# Fitting a minibinder around a phenylalanine on an M67 metallopeptidase

A phenylalanine sits at the end of a short helix on our target, an M67 family metallopeptidase from Paenibacillus, with valines, prolines and an arginine nearby. The binder facing it is an 80-residue helical miniprotein. All structures and binding outcomes here are computed, and experiments might tell a different story.

Target sequence: MNQSWILPPDIRDEMLQDGQQRYPEEACGLLLGTFDGRIGRIERFFPVANHSQTPLHAFELDPVAWVRSCFDPQLIGVYHTHPNSPPRPSPEDLRQLPNFADRLRLYLIGGRMHSFNDKPNANPSNDKPPGEPDGFTLQAYGISAHTGGYSLLPVKLRED

Starting binder: MTFKEKVEQASIDQLMAKLKAFVNVVVDDEGFNKRVNAMSDGKELIAAVEEVLKNIKGNPIGEELKDDIELAIARLKELL

The two are predicted to dock like this:
């Protein structure tokens, strides 16, 4: 899909700070904004308590917060973190996807690469390339319907 | 926007989807939830949700959401 999503820097910083505050648990929350079918804009991040019985490895949105957010016409996405793994959907994330698929457009995952093997640091000064601090990154996925279910497809995320 | 303002801007379809989400969260009965999710008639859905609300005592999620859901029902009734 030719979707592109805009994430303003102050909202990105808010999400990253929230994820660090909840480490080592998966942080989660809801995203409000606009989407016209091709271009999305994230306008608010609403952090939500993780009600999972295994919050180190899974997320479940607080059910009260979820139901209340379903009344918001600007509800467009869900976010969660993988505190110690890459920002890619897990098998559990994919099994839970039908719970969101008809209500949401954007699935945003924060995570950490265990190493920077795909991008070795060639800089001999020891520390301060401009880049992701600590290796935490965000990946955006659109929700695609097909015969037999739903899938997550990578989409462009602009972090201005 | 306040919750009341969000309810006032919602379409019939959005209100029905939100009422179904409420039932799915507070009722632990797969057959009932399946019937509710399949409802296309707003008056039928309102009746089902009102029945759930009558029996909500002792359900802390339902009790916390009760006033919000009653606002959504009232709005849906206005639109139908």
């Amino acid at each position: 899909m030719n979707q592109s999503w805009i994430l303003p820097p102050d909202i990105r910083d808010e999400m990253l700070q929230d994820g660090q505050q909840r480490y080592p648990e998966e942080a989660c929350g809801l995203l409000l904004g606009t989407f016209d079918g091709r271009i999305g804009r994230i306008e608010r991040f609403f952090p939500v308590a993780n009600h999972s019985q295994t919050p180190l490895h899974a997320f479940e949105l607080d059910p009260v917060a979820w139901v209340r957010s379903c009344f918001d016409p600007q509800l467009i996405g869900v976010y969660h973190t993988h505190p110690n793994s890459p920002p890619r959907p897990s098998p559990e994330d994919l099994r839970q996807l039908p719970n969101f698929a008809d209500r949401l457009r954007l699935y945003l995952i924060g995570g950490r690469m265990h190493s920077f093997n795909d991008k070795p640091n060639a800089n001999p000064s020891n520390d301060k390339p401009p880049g992701e601090p600590d290796g935490f990154t965000l990946q955006a996925y659109g929700i695609s319907a097909h015969t037999g279910g739903y899938s997550l497809l990578p989409v462009k995320l602009r972090e201005d | 926007m306040t919750f009341k303002e969000k309810v006032e801007q919602a379409s019939i379809d959005q209100l029905m989807a939100k009422l179904k989400a409420f039932v799915n969260v507070v009722v632990d009965d797969e057959g009932f939830n399946k019937r509710v999710n399949a409802m296309s008639d707003g008056k039928e859905l309102i009746a089902a949700v009102e029945e759930v609300l009558k029996n909500i005592k002792g359900n802390p999620i339902g009790e916390e959401l009760k006033d919000d859901i009653e606002l959504a029902i009232a709005r849906l009734k206005e639109l139908l």

The phenylalanine is the target's F71. Its helix also carries P63, V64, V67 and R68, and the loop after it holds D72 and P73. The starting binder meets this surface mainly with helices 1, 2 and 5. Each candidate is made from the best design so far and compared with it.

## F3H/D68Y

The binder's F3, in helix 1, packs against target F71, while its D68, in helix 5, forms a salt bridge with target R68. Will F3H/D68Y let the binder engage the target more strongly?

Prediction: No, far less strongly. The model cannot place this candidate with confidence. Tyrosine gives up the charge that pairs with the arginine, but the two swaps cannot be judged separately.

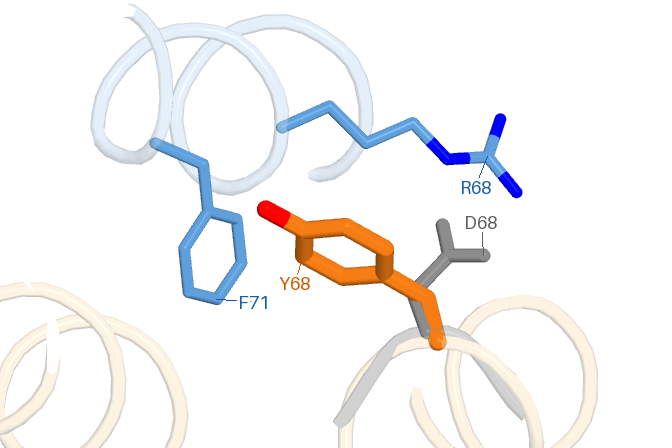
D68Y laid onto the earlier pose near target R68 and F71, with the old side chain gray, the new one orange and target residues blue. Throughout, dashed lines are the polar contacts of just the one model drawn; the discussion ignores those that don't recur across predictions.

## E64R

The binder's E64, in helix 5, rests against target V64 and meets target R68 through a salt bridge and a backbone hydrogen bond. What is the expected outcome of E64R?

Prediction: Binding is likely impaired. The packing and hydrogen bond survive, but a positive charge now sits beside target R68. Trading attraction for repulsion probably explains the loss.

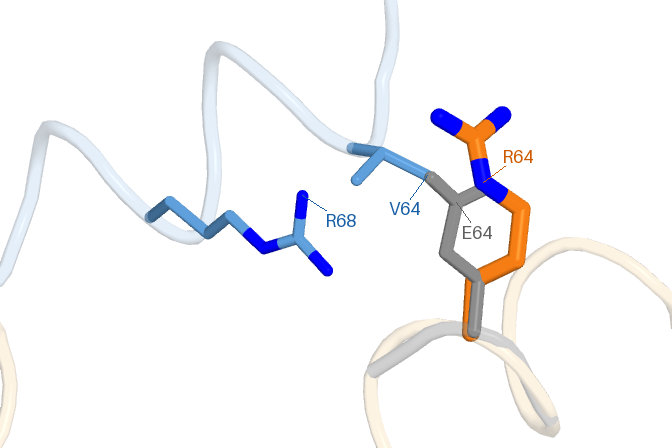
E64R with target V64 and R68.

## D68T

Binder D68 supplies the other salt bridge to target R68. After D68T, does binding go down?

Prediction: Yes, it goes down. The threonine packs against target F71, but its neutral side chain cannot form the bridge. Binder E64 loses its bridge too, binder L65 leaves target R68, and binder M1 leaves target P73. The aspartate seems to help hold a wider set of contacts together.

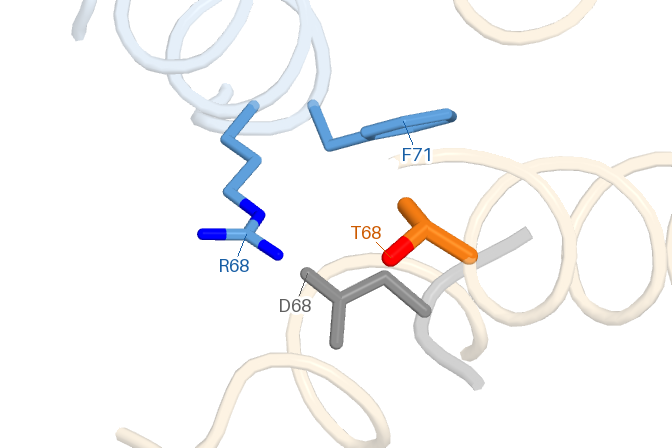
D68T with target R68 and F71.

## E8D

Binder E8, in helix 1, makes no lasting contact with the target. What does E8D do to target engagement?

Prediction: Probably no change. The aspartate also stays clear, so shortening this acid appears to matter little. The starting design remains the best so far.

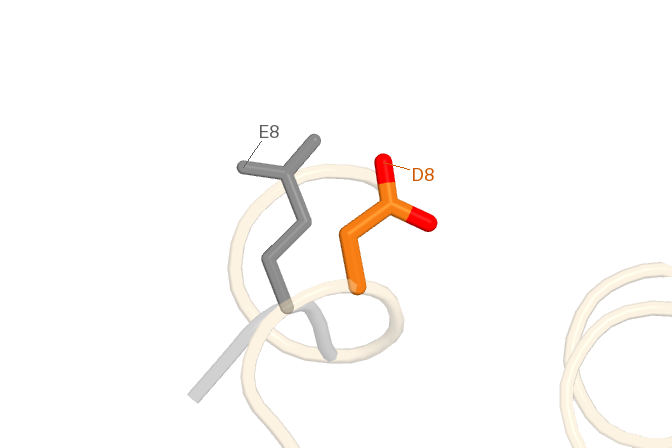
E8D, with no target residue close enough to draw.

## K6L/V25L

Binder K6, in helix 1, lies against target F71, D72 and P73 and forms a salt bridge with D72. Binder V25, in helix 2, touches target P63 and V67. Does K6L/V25L leave affinity intact?

Prediction: No, modelled affinity drops sharply, and no reliable pose emerges. The larger side chain at position 25 might crowd the target helix, but this pair cannot show which swap is responsible.

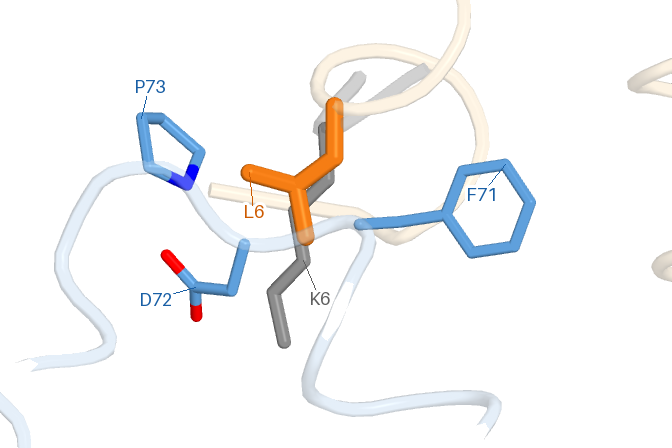
K6L with target F71, D72 and P73.

## Q14L/F22K

In the binder's helix 2, Q14 only grazes target P73, and F22 only grazes target V67. Would ordering Q14L/F22K give me a better binder?

Prediction: No, an equivalent one. The binder adopts a different pose, with L14 against target V67 and R68 and K22 making no steady contact. The new packing brings no net gain, and neither swap is kept.

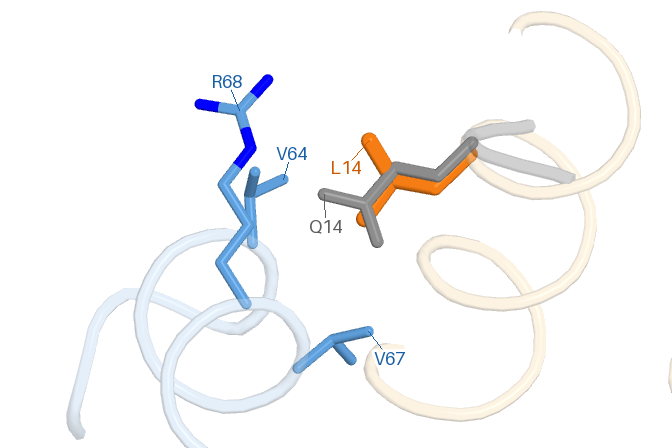
Q14L with target V64, V67 and R68, the old binder laid onto the new pose.

## D68V/A72Q

Binder D68 pairs with target R68, and one turn along helix 5, binder A72 sits against target F71. Will D68V/A72Q strengthen the binder's hold?

Prediction: No, the hold is much weaker, and the placement becomes uncertain. Losing the acid again is a plausible cause. A longer, polar glutamine beside the target's ring may add to the cost.

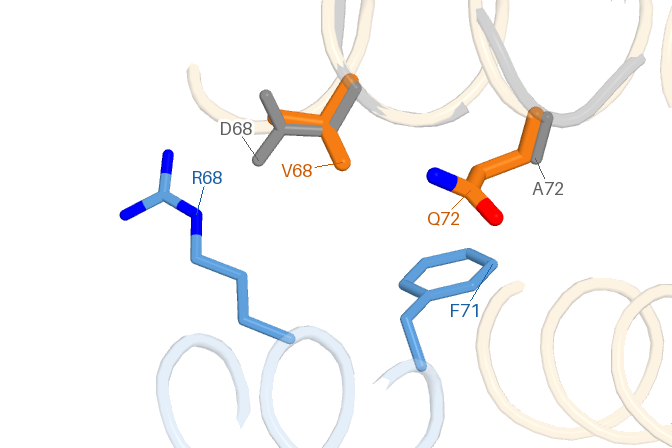
D68V/A72Q laid onto the earlier pose near target R68 and F71.

## E64L

Binder E64 combines packing on target V64 with polar links to target R68. How is E64L expected to compare with the best design so far?

Prediction: It likely binds worse. Leucine keeps the valine contact but loses both links to the arginine. Together with E64R, this suggests that the negative charge itself is valuable, since even a neutral replacement costs something.

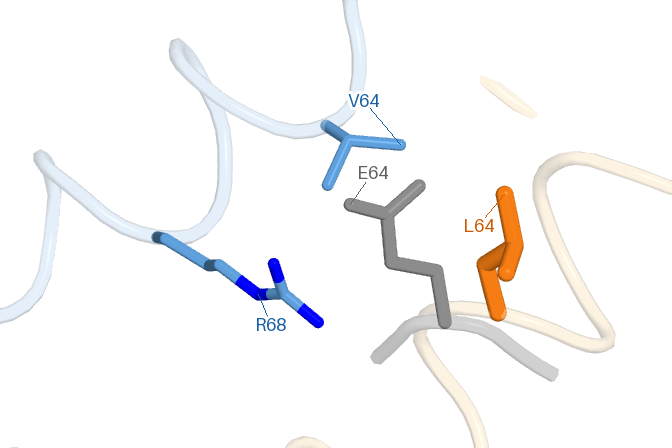
E64L with target V64 and R68.

## L65Q

Binder L65, in helix 5, nestles among target V64, V67 and R68. Does binding fall after L65Q?

Prediction: Yes, it falls steeply, leaving no trustworthy pose. Glutamine is close to leucine in size, but its polar amide is probably a poor partner for two valines and the hydrocarbon stem of an arginine.

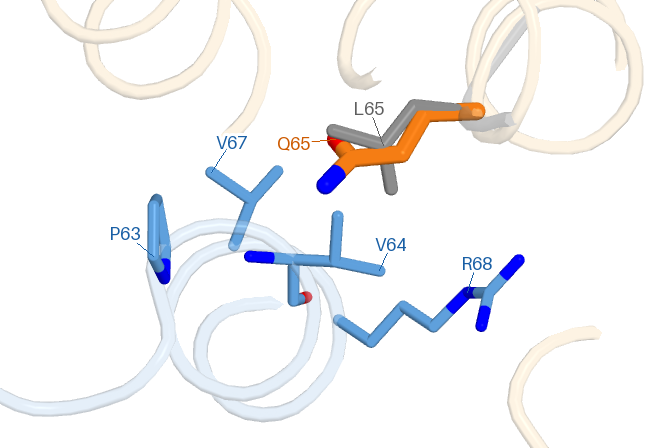
L65Q laid onto the earlier pose near target P63, V64, V67 and R68.

## L65F

The same binder leucine fills the space between target V64, V67 and R68. What is the consequence of L65F for engagement?

Prediction: Probably much weaker engagement. The model finds no convincing arrangement. Hydrophobicity alone seems insufficient here, as a broad, rigid ring may not fit where a branched leucine does.

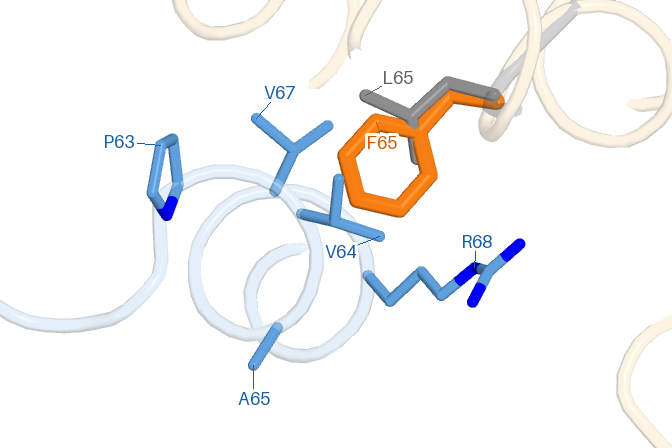
L65F laid onto the earlier pose near target P63, V64, A65, V67 and R68.

## F3Y/L65V

Binder F3 touches target F71, and binder L65 touches target V64, V67 and R68. Is affinity preserved with F3Y/L65V?

Prediction: No, computed affinity drops a long way, with no dependable pose. Valine is shorter than leucine and less suited to a helix. That fits the sensitivity of position 65, though the tyrosine could also contribute.

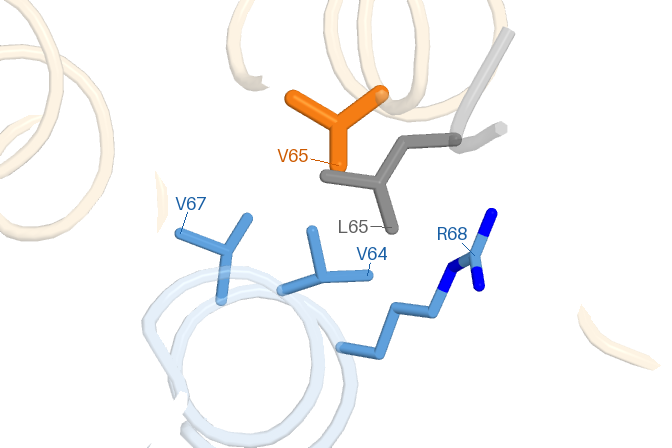
L65V with target V64, V67 and R68.

## Q14R/E64W

Binder Q14 brushes target P73, while binder E64 contacts target V64 and R68. Would Q14R/E64W be a better binder to order?

Prediction: No, a far worse one, which the model cannot dock confidently. Tryptophan removes the useful acid and adds considerable bulk. Either that or the new arginine might explain why this goes beyond the single swaps at position 64.

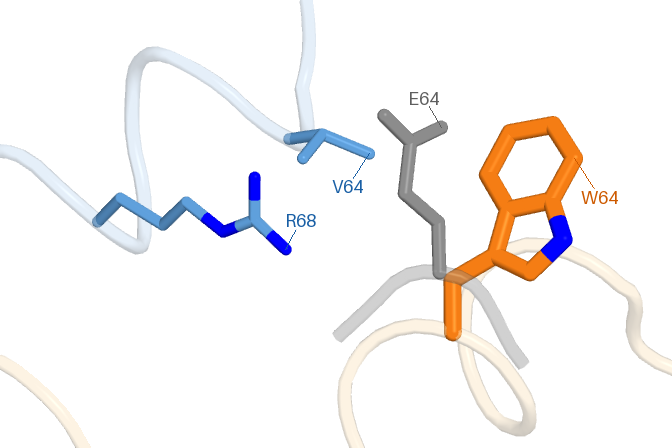
E64W with target V64 and R68.

## F3Q

Binder F3, near the start of helix 1, lays its ring against target F71. Will F3Q make the binder engage more strongly?

Prediction: Yes, more strongly. The glutamine itself makes no steady contact. Binder K18 gains hydrogen bonds to the backbone of target V67 and R68, while binder M1 leaves target P73 and binder K6 loses its packing and salt bridge with target D72.

Removing the ring may let the binder settle differently, although the contacts do not fully explain the gain. F3Q becomes the best design so far.

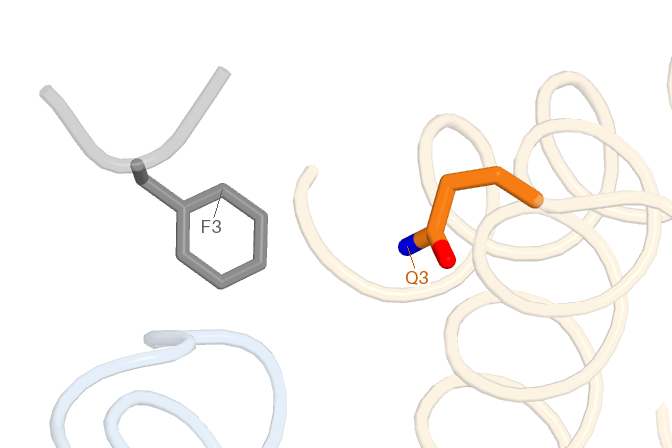
F3Q, the old binder laid onto the new pose, with no target residue close enough to draw.

## L65A/R75M

In the F3Q design, binder L65 packs against target V64 and V67, and binder R75, farther along helix 5, just reaches target F71. What should we expect from L65A/R75M?

Prediction: Binding is likely badly impaired, and the pose is unresolved. Alanine would leave much of the leucine's space empty. That is the likelier cause, though R75M is not tested alone.

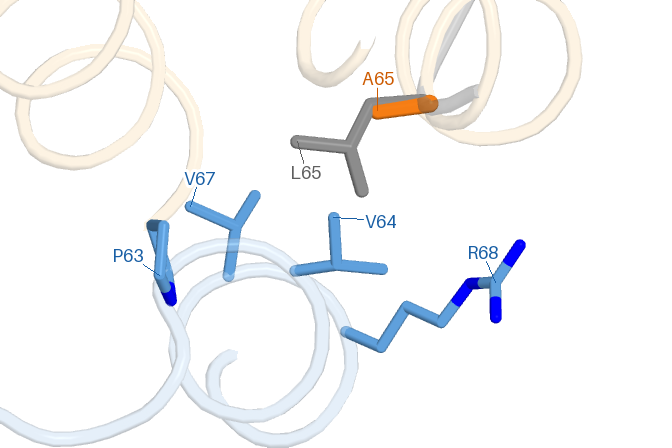
L65A laid onto the earlier pose near target P63, V64, V67 and R68.

## K6L/K18G

Binder K6 now has no steady target contact. Binder K18, in helix 2, touches target C70 and hydrogen-bonds to the backbone of target V67 and R68. Does binding go down after K6L/K18G?

Prediction: No, it goes up by a wide margin. Binder L6 packs against target D72, and G18 lightly touches target V67, C70 and F71. Binder V7 regains contact with F71, while binder Q3 packs on target R68 and hydrogen-bonds to its backbone.

Glycine may let helix 2 approach more closely while leucine adds nonpolar surface, but neither swap can claim the credit alone. K6L evidently need not be harmful, despite its earlier showing with V25L. Both swaps join F3Q in the best design so far.

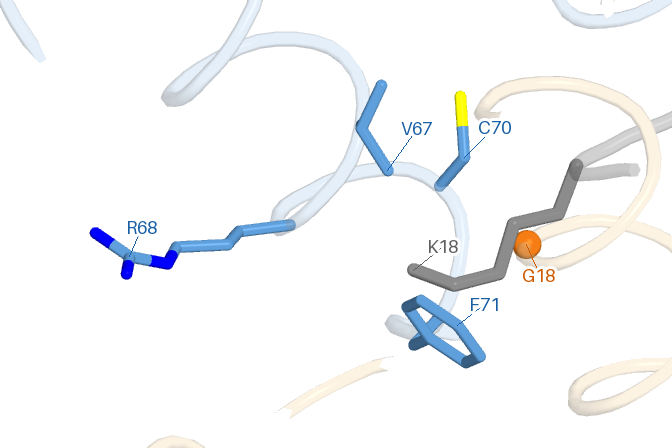
K18G with target V67, R68, C70 and F71.

## L65R

In this updated design, binder L65 packs against target V64, V67 and R68. How does L65R affect engagement?

Prediction: Engagement is probably far weaker. The new arginine only skims target V64 and R68. Binder D68 loses its salt bridge and binder Q3 its hydrogen bond, although binder M1 gains a backbone hydrogen bond to target R68. A long, positive side chain seems ill suited to a snug nonpolar spot beside another arginine.

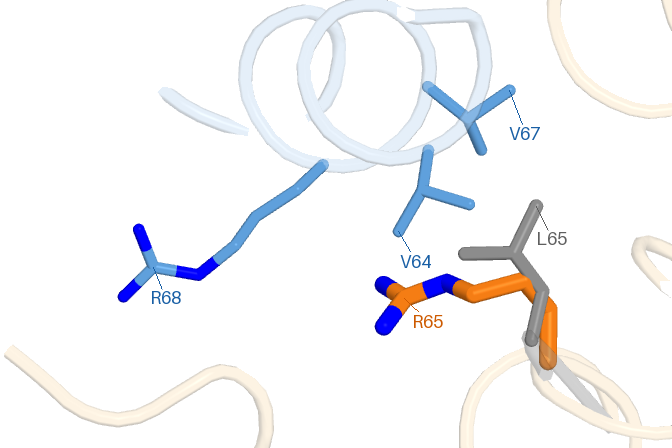
L65R with target V64, V67 and R68.

## I61E

Binder I61, in helix 5, rests on target P63. Does I61E leave affinity intact?

Prediction: Yes, modelled affinity is about the same. Glutamate packs against target P63 and V64, perhaps using its carbon stem while the charge stays in water. With no clear gain, I61 stays.

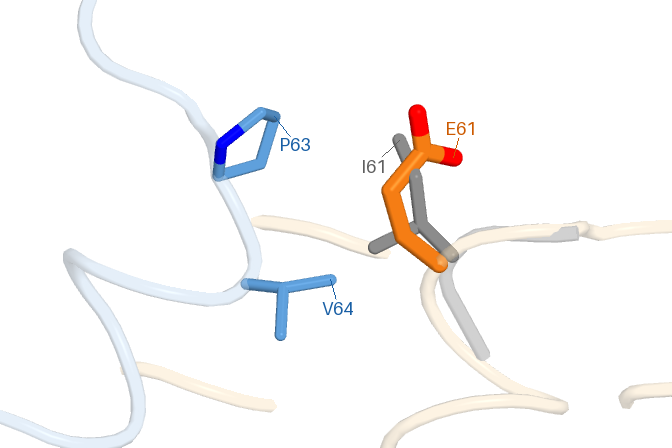
I61E with target P63 and V64.

## A10L

Binder A10, in the loop between helices 1 and 2, makes only glancing contact with target F71. Would ordering A10L get me a better binder?

Prediction: Yes, a better one. Leucine reaches target F71 and P73, plausibly covering ring surfaces that alanine is too short to reach. Binder L6 moves from target D72 to P73, binder Q9 joins it there, and binder Q14 meets target R103. Binder Q3 loses its contacts with target R68. The swap is kept.

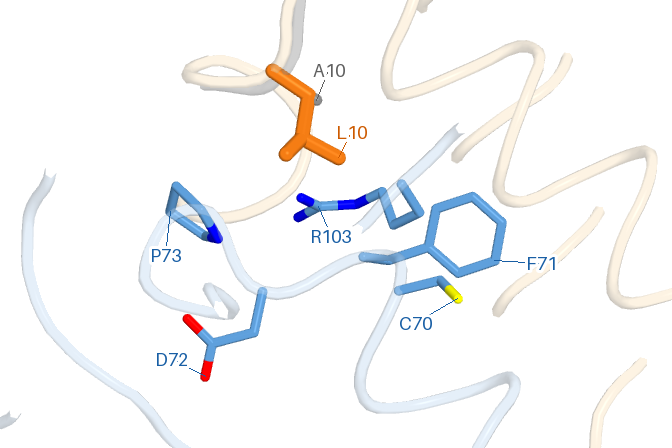
A10L with target C70, F71, D72, P73 and R103, the old binder laid onto the new pose.

## The resulting design

The best design overall carries F3Q/K6L/A10L/K18G. It is predicted to bind far better than the starting design, and its interface is modelled with confidence.

Final sequence: MTQKELVEQLSIDQLMAGLKAFVNVVVDDEGFNKRVNAMSDGKELIAAVEEVLKNIKGNPIGEELKDDIELAIARLKELL

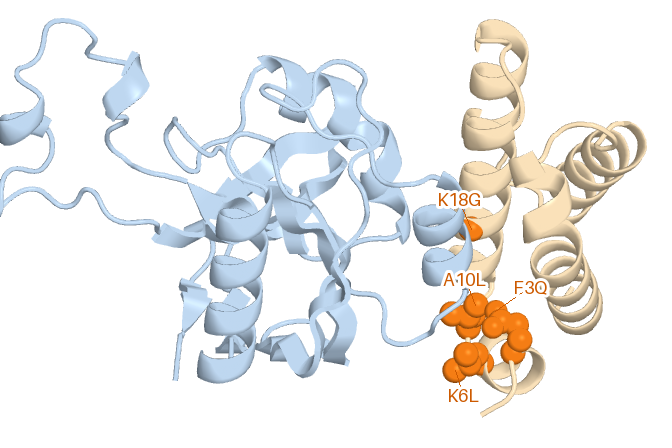
The final complex, with the target pale blue, the binder pale orange and side chains that differ from the start as orange spheres.

## What this target wants from a binder

The predictions favor leucine at binder position 65, against target V64, V67 and R68. Every candidate that replaces it fares far worse, including single swaps to polar, aromatic and positive side chains. They also favor acids at binder positions 64 and 68, both paired with target R68. Neutralizing either acid, or making position 64 positive, is best avoided.

Around target F71 and P73, the predictions favor mostly aliphatic packing. Binder L10 spans both residues, L15, I69 and A72 surround F71, and L6 and Q9 cover P73. Glutamine is preferred to phenylalanine at binder position 3, and L6 with G18 is favored as a pair over the two lysines.

Helix 2 completes the modelled interface, with binder Q14 on target R103, A17 on D102 and R103, A21 on W66, F22 on V67, and V25 on P63 and V67. Binder positions 8 and 61 tolerate the swaps tried there. Overall, the predictions favor keeping the leucine and two acids of helix 5 while refining the fit around the target's phenylalanine.